Substitutions in a nanobody against the flagellar protein FliJ

The target is FliJ, a soluble protein of the bacterial flagellar export machinery; the chain modelled here may be only one domain of it.

Target sequence: MKYTQKQIDKFNRQKYITELEKISKNLFRMLRDENVCSQSFMVKFEELKKKFDTKEVVQLDSEYHQELKVYIERLYTQTCAVELFSDKALNDIRDAEMSNLNRLQKLKNATSYKKDKHKSKHKHEDWG

The binder is a nanobody of 119 residues, a single antibody domain that reaches its target mainly through three loops, CDR1, CDR2 and CDR3. Residues are numbered sequentially along each chain, not by an antibody scheme.

Starting binder sequence: EVQLVESGGGLVQPGGSLRLSCAASGRTSGIYVAGWFRQAPGQEREFVALILWNEGFTDYSDSAKGRFTISRDNAKNTVYLQMNSLKPEDTGVYFCAARSYSGGFKNYWGQGTQVTVSS

A model of the two together, with the target as the first chain:
């Protein structure tokens, strides 16, 4: 038995969202952990970014996932501004980004609540 | 390794336009993001625009939004920065930058091209 195109598209969407959430979870943990140095941060970020970038790009319907993708790409561009990403640069990011991390967590909770509560209108296209 | 060569800089009047080009050569298959940065005399290098090589996602600094457009031509391995409505504060050296997975995670920078906006 082979998969339909609809089933393949659903699998690809879930894989993309899974990797998006994985990279964001790891980044947020490292930003909150003051013991993570810039070298360790970048080694892990580059590894996660490379794996994420191998996934087929999908349309993201969830505001949370749309905001996550934009945030990750913006954060990544900040690491491109210097030849060597320093501890100072990482701490500057931490100082600037705590309100964004809190905002994204609240958006995650709201998206999960909406997903679990009721989605009767679009039962197969609405993934949060 | 990757070589980046910028071109298209010059002297232009306020309100004018320039199109910068950044040609990538060498092991370009590993490039996954490219962008433009600029540096005015006495200032640190600042982000202007980026583009993801395969996905086409773009982002701009606040000063560039609405005036500058980054784009790419994958067949030519070239990234462009279309700069419209130029202002004197846009004056500086514009650097192309790229990141690559080839040979480990490495950043590459071009030599820069001068953009001068003055009457």
């Amino acid at each position: 038995m082979k998969y339909t195109q609809k089933q393949i598209d659903k699998f690809n969407r879930q894989k993309y969202i899974t990797e998006l959430e994985k990279i964001s979870k790891n980044l947020f943990r490292m930003l909150r952990d003051e013991n993570v140095c810039s070298q360790s941060f970048m080694v892990k970020f580059e590894e996660l970014k490379k794996k994420f970038d191998t996934k087929e790009v999908v349309q993201l319907d969830s505001e949370y996932h749309q905001e996550l993708k934009v945030y990750i790409e913006r954060l990544y561009t900040q690491t491109c501004a210097v030849e060597l990403f320093s501890d100072k640069a990482l701490n500057d990011i931490r100082d600037a980004e705590m309100s964004n991390l809190n905002r994204l967590q609240k958006l995650k909770n709201a998206t999960s609540y909406k997903k679990d509560k009721h989605k009767s209108k679009h039962k197969h296209e609405d993934w949060g | 390794e990757v070589q980046l060569v910028e071109s298209g800089g010059g002297l232009v009047q306020p309100g004018g336009s320039l199109r910068l080009s950044c040609a990538a050569s060498g092991r370009t298959s590993g490039i996954y993001v490219a962008g433009w940065f600029r540096q005015a005399p006495g200032q640190e290098r600042e982000f202007v625009a980026l583009i993801l090589w395969n996905e086409g996602f773009t982002d701009y600094s606040d000063s560039a939004k609405g005036r500058f457009t980054i784009s790419r031509d994958n067949a030519k391995n070239t990234v462009y920065l279309q700069m419209n409505s130029l202002k004197p504060e846009d004056t500086g050296v514009y650097f192309c930058a790229a990141r690559s997975y080839s040979g480990g995670f490495k950043n590459y920078w071009g030599q820069g091209t001068q953009v001068t906006v003055s009457s």

All structures and binding outcomes described here come from computational prediction; none was measured in a laboratory.

The site lies mostly on helices. One stretch offers Met42, Val43, Glu46, Lys49, Lys50 and Asp53; another offers Val70, Glu73, Arg74, Tyr76, Thr77, Thr79, Cys80 and Ala81, running into a loop with Val82, Glu83 and Phe85. Greasy patches therefore sit beside charges of both signs. In the starting model, the binder's Leu52 packs against Glu73, its Glu55 pairs with Lys69, its Asp59 pairs with Arg74, and its Phe105 lies on Lys50.

Each candidate below carries new substitutions on the reference, meaning the best design so far.

1. Q: The first candidate is p.Leu50Ser/p.Glu55Ser/p.Gly104Ser. In CDR2, Leu50 only grazes the target's Glu73 and Thr77, while Glu55 forms a salt bridge with Lys69. Gly104, in CDR3, has no lasting contact. I would be grateful to learn whether this variant is expected to keep, gain or lose binding to the target.

A: Likely to gain binding, and by a large margin, so all three substitutions carry forward. The modelled pose shifts. Ser55 now hydrogen-bonds to Glu73, and binder residues Tyr32 and Val33 pick up packing on Glu46, Lys49 and Cys80, although Asp59 loses its salt bridge with Arg74. A small, uncharged serine probably sits more easily beside acidic Glu73 than a glutamate would, but the three substitutions share the credit.

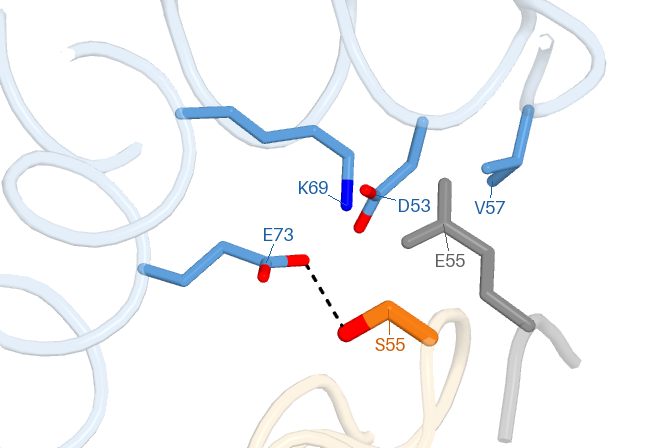
Close-up of p.Glu55Ser near the target's Asp53, Val57, Lys69 and Glu73, with the old side chain gray, the new one orange and the target's residues blue. Throughout, dashed lines are the polar contacts of just the one model drawn; only those that persist from model to model count as bonds in the text.

2. Q: Next comes p.Leu52Tyr/p.Lys106Ser. Leu52, in CDR2, now packs on the target's Glu73, Tyr76 and Thr77; Lys106, in CDR3, lightly touches Glu83 and Leu84. I was wondering whether you might tell me if this change makes a weaker binder of the target.

A: Yes, a far weaker binder by prediction, and the reference stays as it was. The model offers no trustworthy placement, so there are no new contacts to read. Perhaps the bulkier tyrosine does not fit where leucine does, though the loss of Lys106 could also matter.

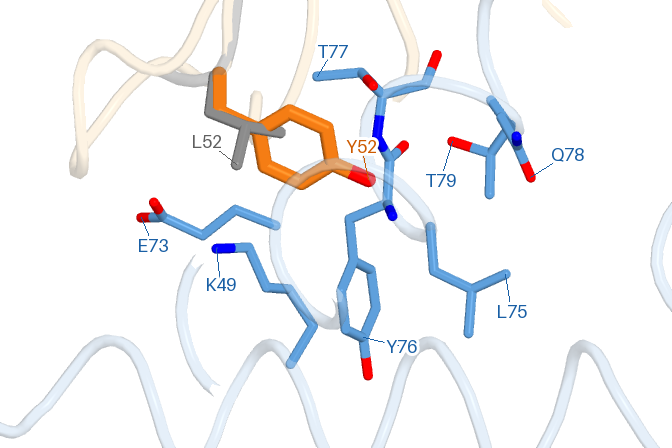
Close-up of p.Leu52Tyr, laid onto the earlier pose, near the target's Glu73, Tyr76 and Thr77.

3. Q: This candidate changes three neighbours in CDR3: p.Ser100His/p.Tyr101Arg/p.Ser102Thr. Tyr101 packs on the target's Lys49 and Lys50 and hydrogen-bonds to Asp53; the two serines only brush Glu46. What verdict would you give it for binding the target?

A: Unfavourable; predicted binding goes down steeply, and the reference is unchanged. Again no reliable pose emerges. One plausible cause is that arginine brings positive charge towards two lysines, where the tyrosine was neutral, but the three changes cannot be separated.

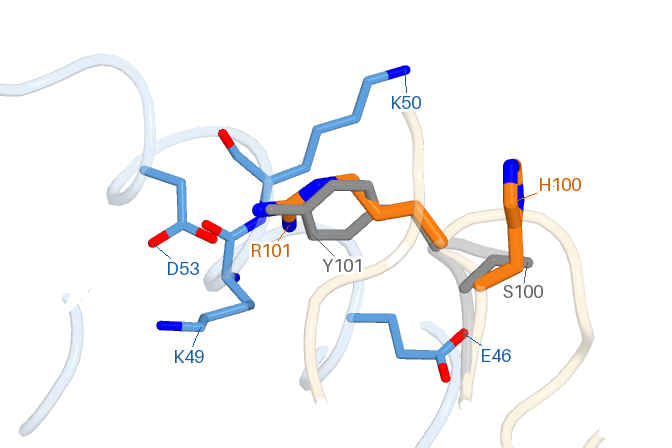
Close-up of p.Tyr101Arg and p.Ser100His, laid onto the earlier pose, near the target's Glu46, Lys49, Lys50 and Asp53.

4. Q: Here the substitutions are p.Leu52Phe/p.Ser55Ala in CDR2 and p.Ser102Tyr in CDR3. Leu52 packs on the target's Glu73, Tyr76 and Thr77, Ser55 hydrogen-bonds to Glu73, and Ser102 makes slight contact with Glu46. So if I introduce all three, does binding go down?

A: Yes, it is predicted to drop sharply, and none is carried forward. The model settles on no dependable interface. Alanine cannot make the side-chain hydrogen bond that serine gives Glu73, which may contribute; the shares of the two larger aromatic residues remain unknown.

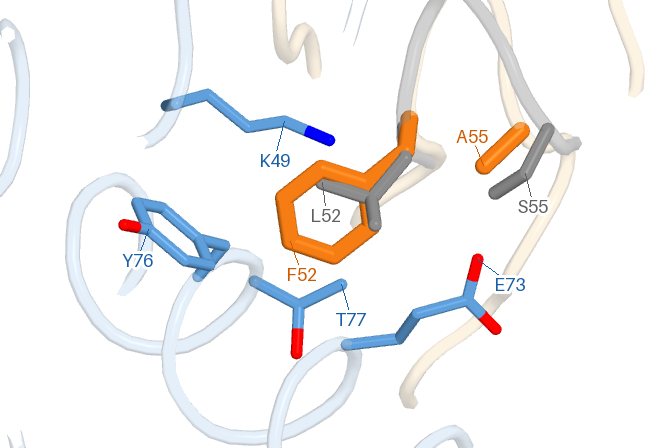
Close-up of p.Leu52Phe and p.Ser55Ala, laid onto the earlier pose, near the target's Lys49, Glu73, Tyr76 and Thr77.

5. Q: Consider p.Tyr32His/p.Tyr101Pro/p.Phe105Leu. Tyr32, in CDR1, hydrogen-bonds to the target's Glu46 and packs on Glu46 and Lys49. In CDR3, Tyr101 holds Lys49, Lys50 and Asp53, while Phe105 packs on Met42 and Val43. Relative to the running best, is this variant a tighter or a looser binder of the target?

A: Much looser, the model predicts, and the reference stands. His32 still bonds to Glu46 and adds Tyr76, and Leu105 packs on Gln39, Met42 and Phe85. Pro101, however, has no steady contact at all. Proline lacks the ring and hydroxyl that tyrosine used there, a likely but unproven part of the loss.

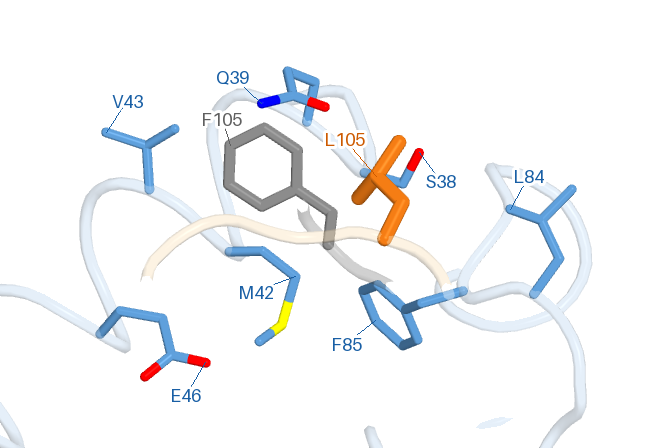
Close-up of p.Phe105Leu near the target's Gln39, Met42, Val43 and Phe85.

6. Q: Two CDR2 positions change in p.Leu52Gly/p.Asp59Ser. Leu52 packs on the target's Glu73, Tyr76 and Thr77, and Asp59 packs on Thr77. Judge the variant: does binding to the target drop?

A: Yes, the prediction is a large drop, and the earlier design remains the reference. Gly52 and Ser59 each only graze Thr77. Nearby, Asn54 no longer packs on Asp53, nor Phe57 on Thr77. Glycine has no side chain with which to replace leucine's greasy contact, which probably hurts, though Ser59 may add to the damage.

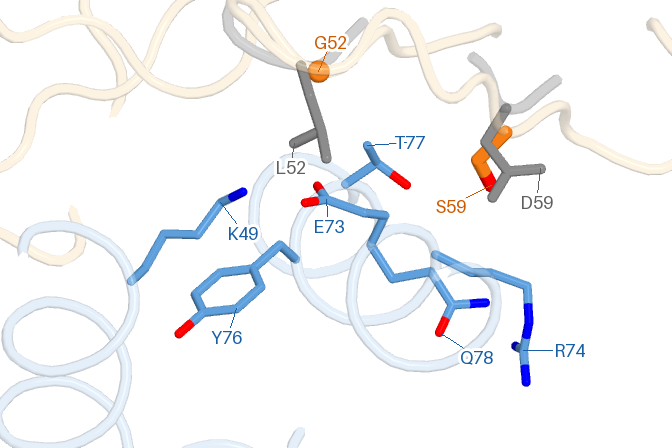
Close-up of p.Leu52Gly and p.Asp59Ser near the target's Glu73, Arg74, Tyr76 and Thr77.

7. Q: Now take p.Tyr32Ala in CDR1 with p.Asn107Tyr in CDR3. Tyr32 hydrogen-bonds to the target's Glu46 and packs on Glu46 and Lys49; the side chain of Asn107 hydrogen-bonds to the backbone of Val82. I would be grateful to learn whether this variant is expected to keep, gain or lose binding.

A: Likely to gain binding, a plain improvement, and both substitutions join the reference. Ala32 packs on Tyr76. Tyr107 packs on Glu83, and its side chain hydrogen-bonds to the backbone of Cys80. The binder's Arg99 also gains a salt bridge with Glu46. Removing the bulky Tyr32 may leave Glu46 free for that opposite charge, but the pair was tested together.

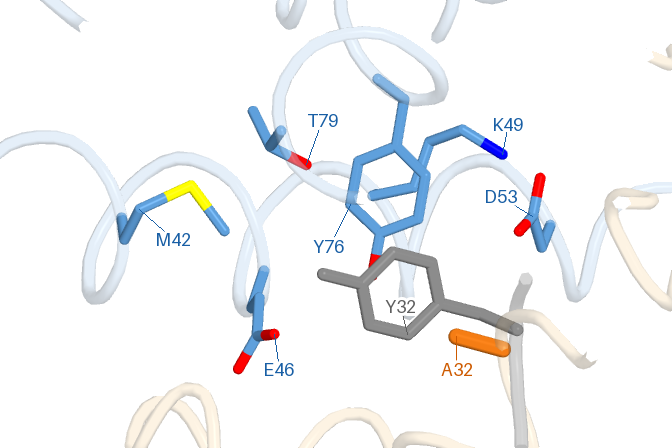
Close-up of p.Tyr32Ala near the target's Glu46, Lys49 and Tyr76.

8. Q: This candidate is p.Ala32Gly/p.Phe57Gly/p.Ser102Ile, one substitution in each CDR. Ala32 packs on the target's Tyr76, Phe57 covers Glu73, Arg74 and Thr77, and Ser102 touches Glu46 slightly. I was wondering whether you might tell me if the change makes this a weaker binder.

A: Yes, a much weaker binder is predicted, and nothing carries forward. No pose can be relied on. Glycine at 57 removes an entire aromatic side chain from the interface, a reasonable suspect, though the other two changes are not cleared.

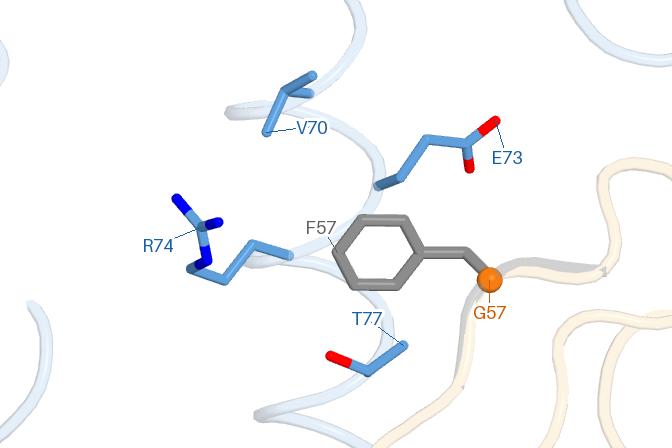
Close-up of p.Phe57Gly, laid onto the earlier pose, near the target's Val70, Glu73, Arg74 and Thr77.

9. Q: Next is p.Val33Leu/p.Leu52Tyr. Val33, in CDR1, packs on the target's Tyr76 and Cys80; Leu52, in CDR2, packs on Glu73, Tyr76 and Thr77. What verdict would you give it for binding the target?

A: Unfavourable; predicted binding falls a long way, and the reference holds. The model again fails to place the binder with any certainty. Both new side chains are larger than the old ones, so crowding around Tyr76 is possible, but without a trusted pose this stays a guess.

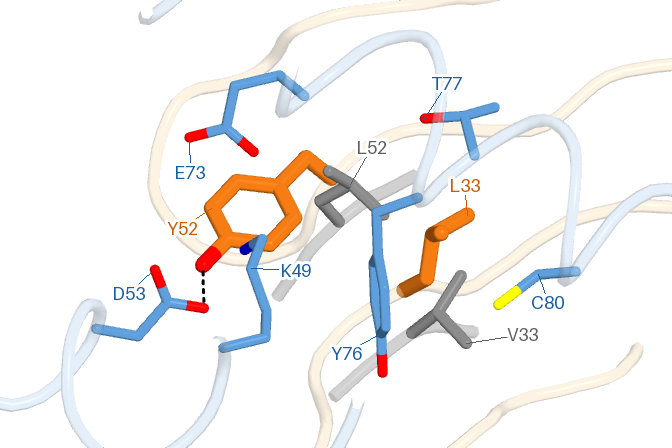
Close-up of p.Leu52Tyr and p.Val33Leu, laid onto the earlier pose, near the target's Glu73, Tyr76, Thr77 and Cys80.

10. Q: Here p.Asp59Gly in CDR2 joins p.Ser104Ile in CDR3. Asp59 packs on the target's Thr77, and Ser104 brushes Glu46. So if I introduce both, does binding go down?

A: No, it is predicted to go up, a plain gain, and both substitutions enter the reference. Gly59 makes only light contact with Thr77, and Ile104 lightly touches Met42 and Glu46. Elsewhere, Arg99 gains a hydrogen bond to Tyr76, the backbone of Gly103 bonds to that of Val43, and Phe105 packs on Thr79. The direct contacts of the two new residues are too slight to explain the gain.

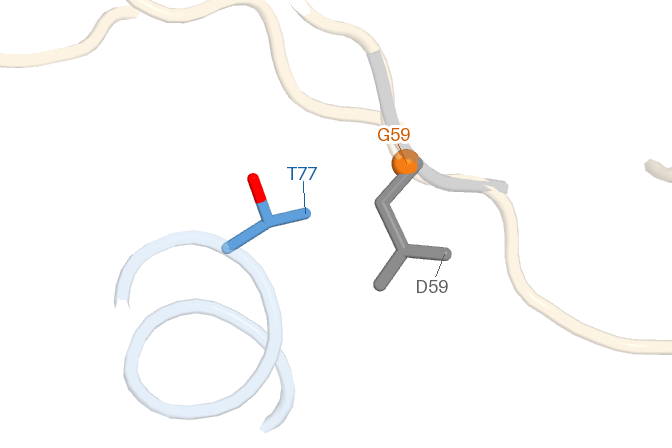
Close-up of p.Asp59Gly near the target's Thr77.

11. Q: Consider p.Ser55Asp/p.Phe105Leu. Ser55, in CDR2, hydrogen-bonds to the target's Glu73; Phe105, in CDR3, packs on Met42, Glu46, Thr79 and Phe85. Relative to the running best, is this variant a tighter or a looser binder?

A: Looser, according to the model, by a plain margin, so the reference is kept. Asp55 places a negative charge close to negatively charged Glu73, which probably costs binding. Leu105 keeps Met42 and Phe85 but loses Glu46 and Thr79, so it may share the blame.

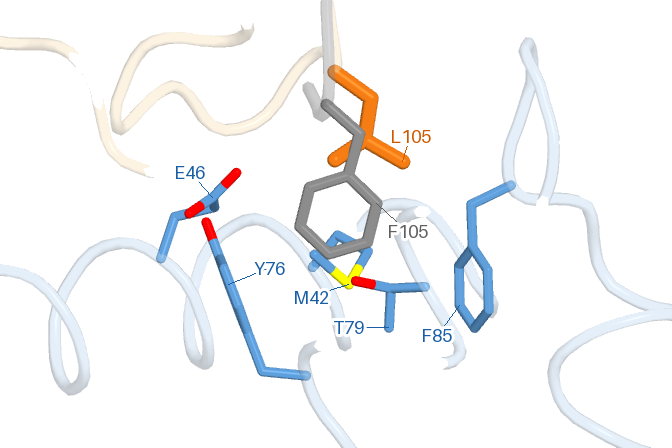
Close-up of p.Phe105Leu near the target's Met42, Glu46, Thr79 and Phe85.

12. Q: This one is p.Asn54Lys in CDR2 with p.Tyr101Gly in CDR3. Both old residues meet the target's Asp53: Asn54 packs on it and hydrogen-bonds to its backbone, while Tyr101 hydrogen-bonds to it and packs on it, Lys49 and Lys50. Judge the variant: does binding to the target drop?

A: Yes, a large drop is predicted, and the reference does not change. No credible pose is found. Glycine cannot supply the broad contact or the hydrogen bond of Tyr101, the likelier cause, though the effect of Lys54 is not isolated.

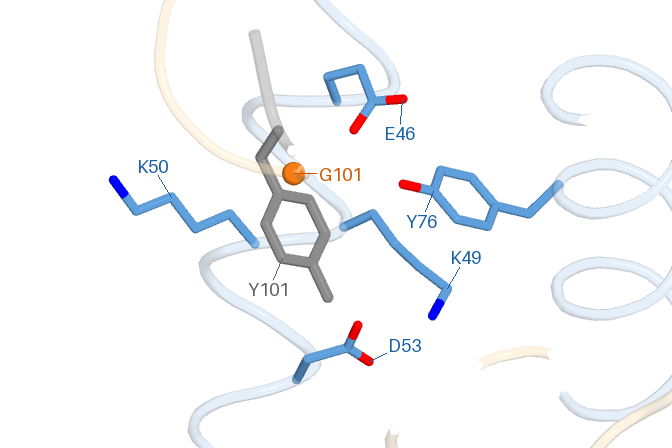
Close-up of p.Tyr101Gly, laid onto the earlier pose, near the target's Lys49, Lys50 and Asp53.

13. Q: Now p.Gly59Leu in CDR2 meets p.Phe105His in CDR3. Gly59 barely reaches the target's Thr77; Phe105 packs on Met42, Glu46, Thr79 and Phe85. I would be grateful to learn whether this variant is expected to keep, gain or lose binding.

A: Likely to lose binding, and heavily; the reference stays. Leu59 does gain packing on Thr77 and Gln78, but His105 is left with a faint touch on Met42, and Arg99 loses its bond to Tyr76. Histidine is more polar than phenylalanine and probably suits greasy Met42 and Phe85 less well.

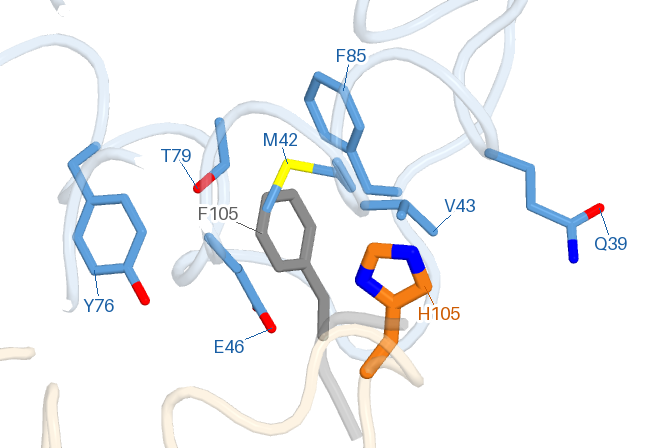
Close-up of p.Phe105His near the target's Met42, Glu46, Thr79 and Phe85.

14. Q: The candidate p.Ala34Met/p.Tyr107Asn changes CDR1 and CDR3. Ala34 has no steady contact with the target; Tyr107 packs on Glu83, and its side chain hydrogen-bonds to the backbone of Cys80. I was wondering whether you might tell me if this makes a weaker binder.

A: Yes, a weaker binder is predicted, by a plain margin, and neither change is kept. Met34 still touches nothing steadily, and Asn107 only skims Glu83. Asparagine is smaller and has no ring, which may explain the lost packing, though Met34 could act indirectly.

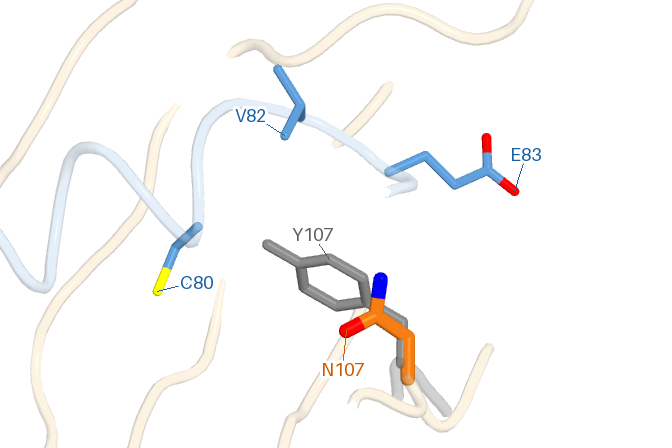
Close-up of p.Tyr107Asn near the target's Cys80, Val82 and Glu83.

15. Q: Next is p.Val33Leu/p.Tyr101Asn. Val33, in CDR1, packs on the target's Tyr76 and Cys80; Tyr101, in CDR3, packs on Lys49, Lys50 and Asp53 and hydrogen-bonds to Asp53. What verdict would you give it for binding the target?

A: Unfavourable; predicted binding goes down by a large step, and the reference remains. Leu33 packs on the same two residues as Val33 did. Asn101 merely grazes Glu46 and Lys50, and Asn54 loses its hold on Asp53. Asparagine is polar but lacks tyrosine's large ring, so the change at 101 looks the likelier cause.

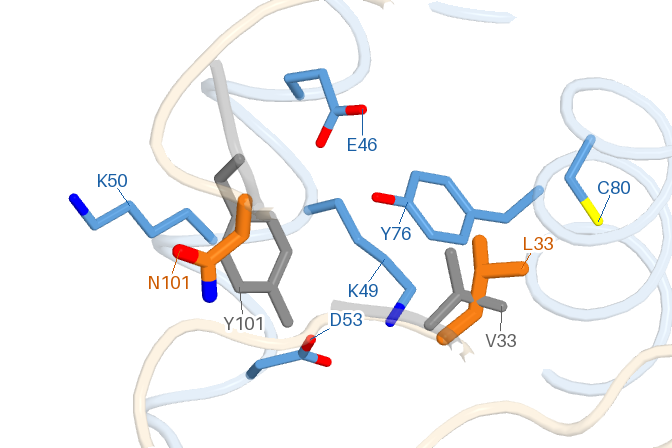
Close-up of p.Tyr101Asn and p.Val33Leu near the target's Lys49, Lys50, Asp53, Tyr76 and Cys80.

16. Q: Here p.Ser55Glu in CDR2 is paired with p.Phe105Pro in CDR3. Ser55 hydrogen-bonds to the target's Glu73, and Phe105 packs on Met42, Glu46, Thr79 and Phe85. So if I introduce both, does binding go down?

A: Yes, it is predicted to drop by a plain margin, and the reference is retained. Glu55 forms a salt bridge with Lys69 and packs on Val57, yet sits near like-charged Glu73. Pro105 keeps only Met42. Proline has no aromatic ring to spread over the rest of that patch, a probable but unisolated part of the loss.

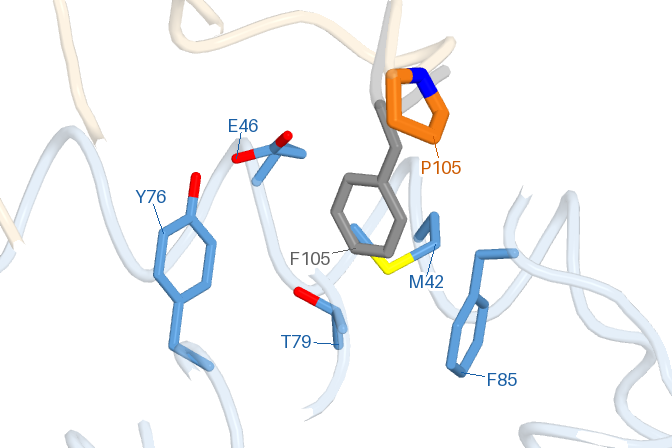
Close-up of p.Phe105Pro near the target's Met42, Glu46, Thr79 and Phe85.

The best design overall is therefore candidate 10, predicted to bind far more strongly than the starting nanobody. It differs from the start by p.Tyr32Ala/p.Leu50Ser/p.Glu55Ser/p.Asp59Gly/p.Gly104Ile/p.Asn107Tyr.

Final binder sequence: EVQLVESGGGLVQPGGSLRLSCAASGRTSGIAVAGWFRQAPGQEREFVASILWNSGFTGYSDSAKGRFTISRDNAKNTVYLQMNSLKPEDTGVYFCAARSYSGIFKYYWGQGTQVTVSS

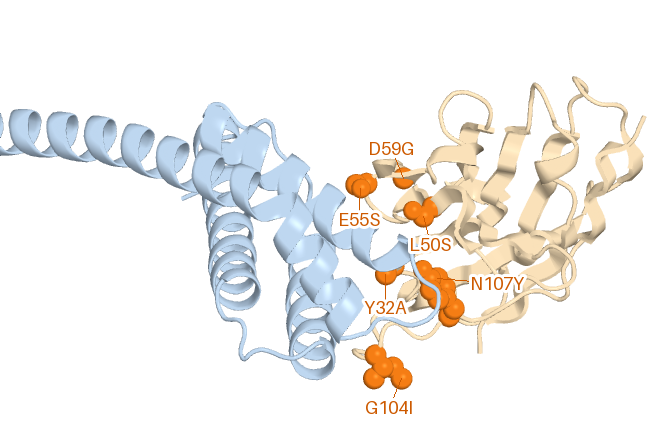
The whole final complex, with the target pale blue, the binder pale orange and the side chains that differ from the start shown as orange spheres.

What this target wants from a binder

The predictions favor an aromatic residue with a hydroxyl at position 101, where Tyr101 spans the target's Lys49, Lys50 and Asp53. Arginine, proline, glycine and asparagine all came with large predicted losses, though always beside other changes. At 105 they favor phenylalanine over Met42, Glu46, Thr79 and Phe85; leucine, histidine and proline each appeared only in weaker candidates.

At 52, a mid-sized greasy leucine is favored against Glu73 and Tyr76. Tyrosine, phenylalanine and glycine all accompanied large losses, so both extra bulk and an empty position look risky. Phe57 seems worth keeping beside Glu73, Arg74 and Thr77, on the evidence of one mixed candidate.

At 55, a small hydrogen-bonding serine suits Glu73. Acidic residues are best avoided there, even when one can reach Lys69, and alanine gives up the hydrogen bond. At 107, tyrosine is favored over asparagine for reaching Cys80 and Glu83. A small alanine at 32 goes with Arg99 pairing with Glu46, so a positive charge at 99 seems useful, although that position was never varied.

The benefits of Ser50, Gly59 and Ile104 are less certain, since each arrived in company and touches the target only lightly.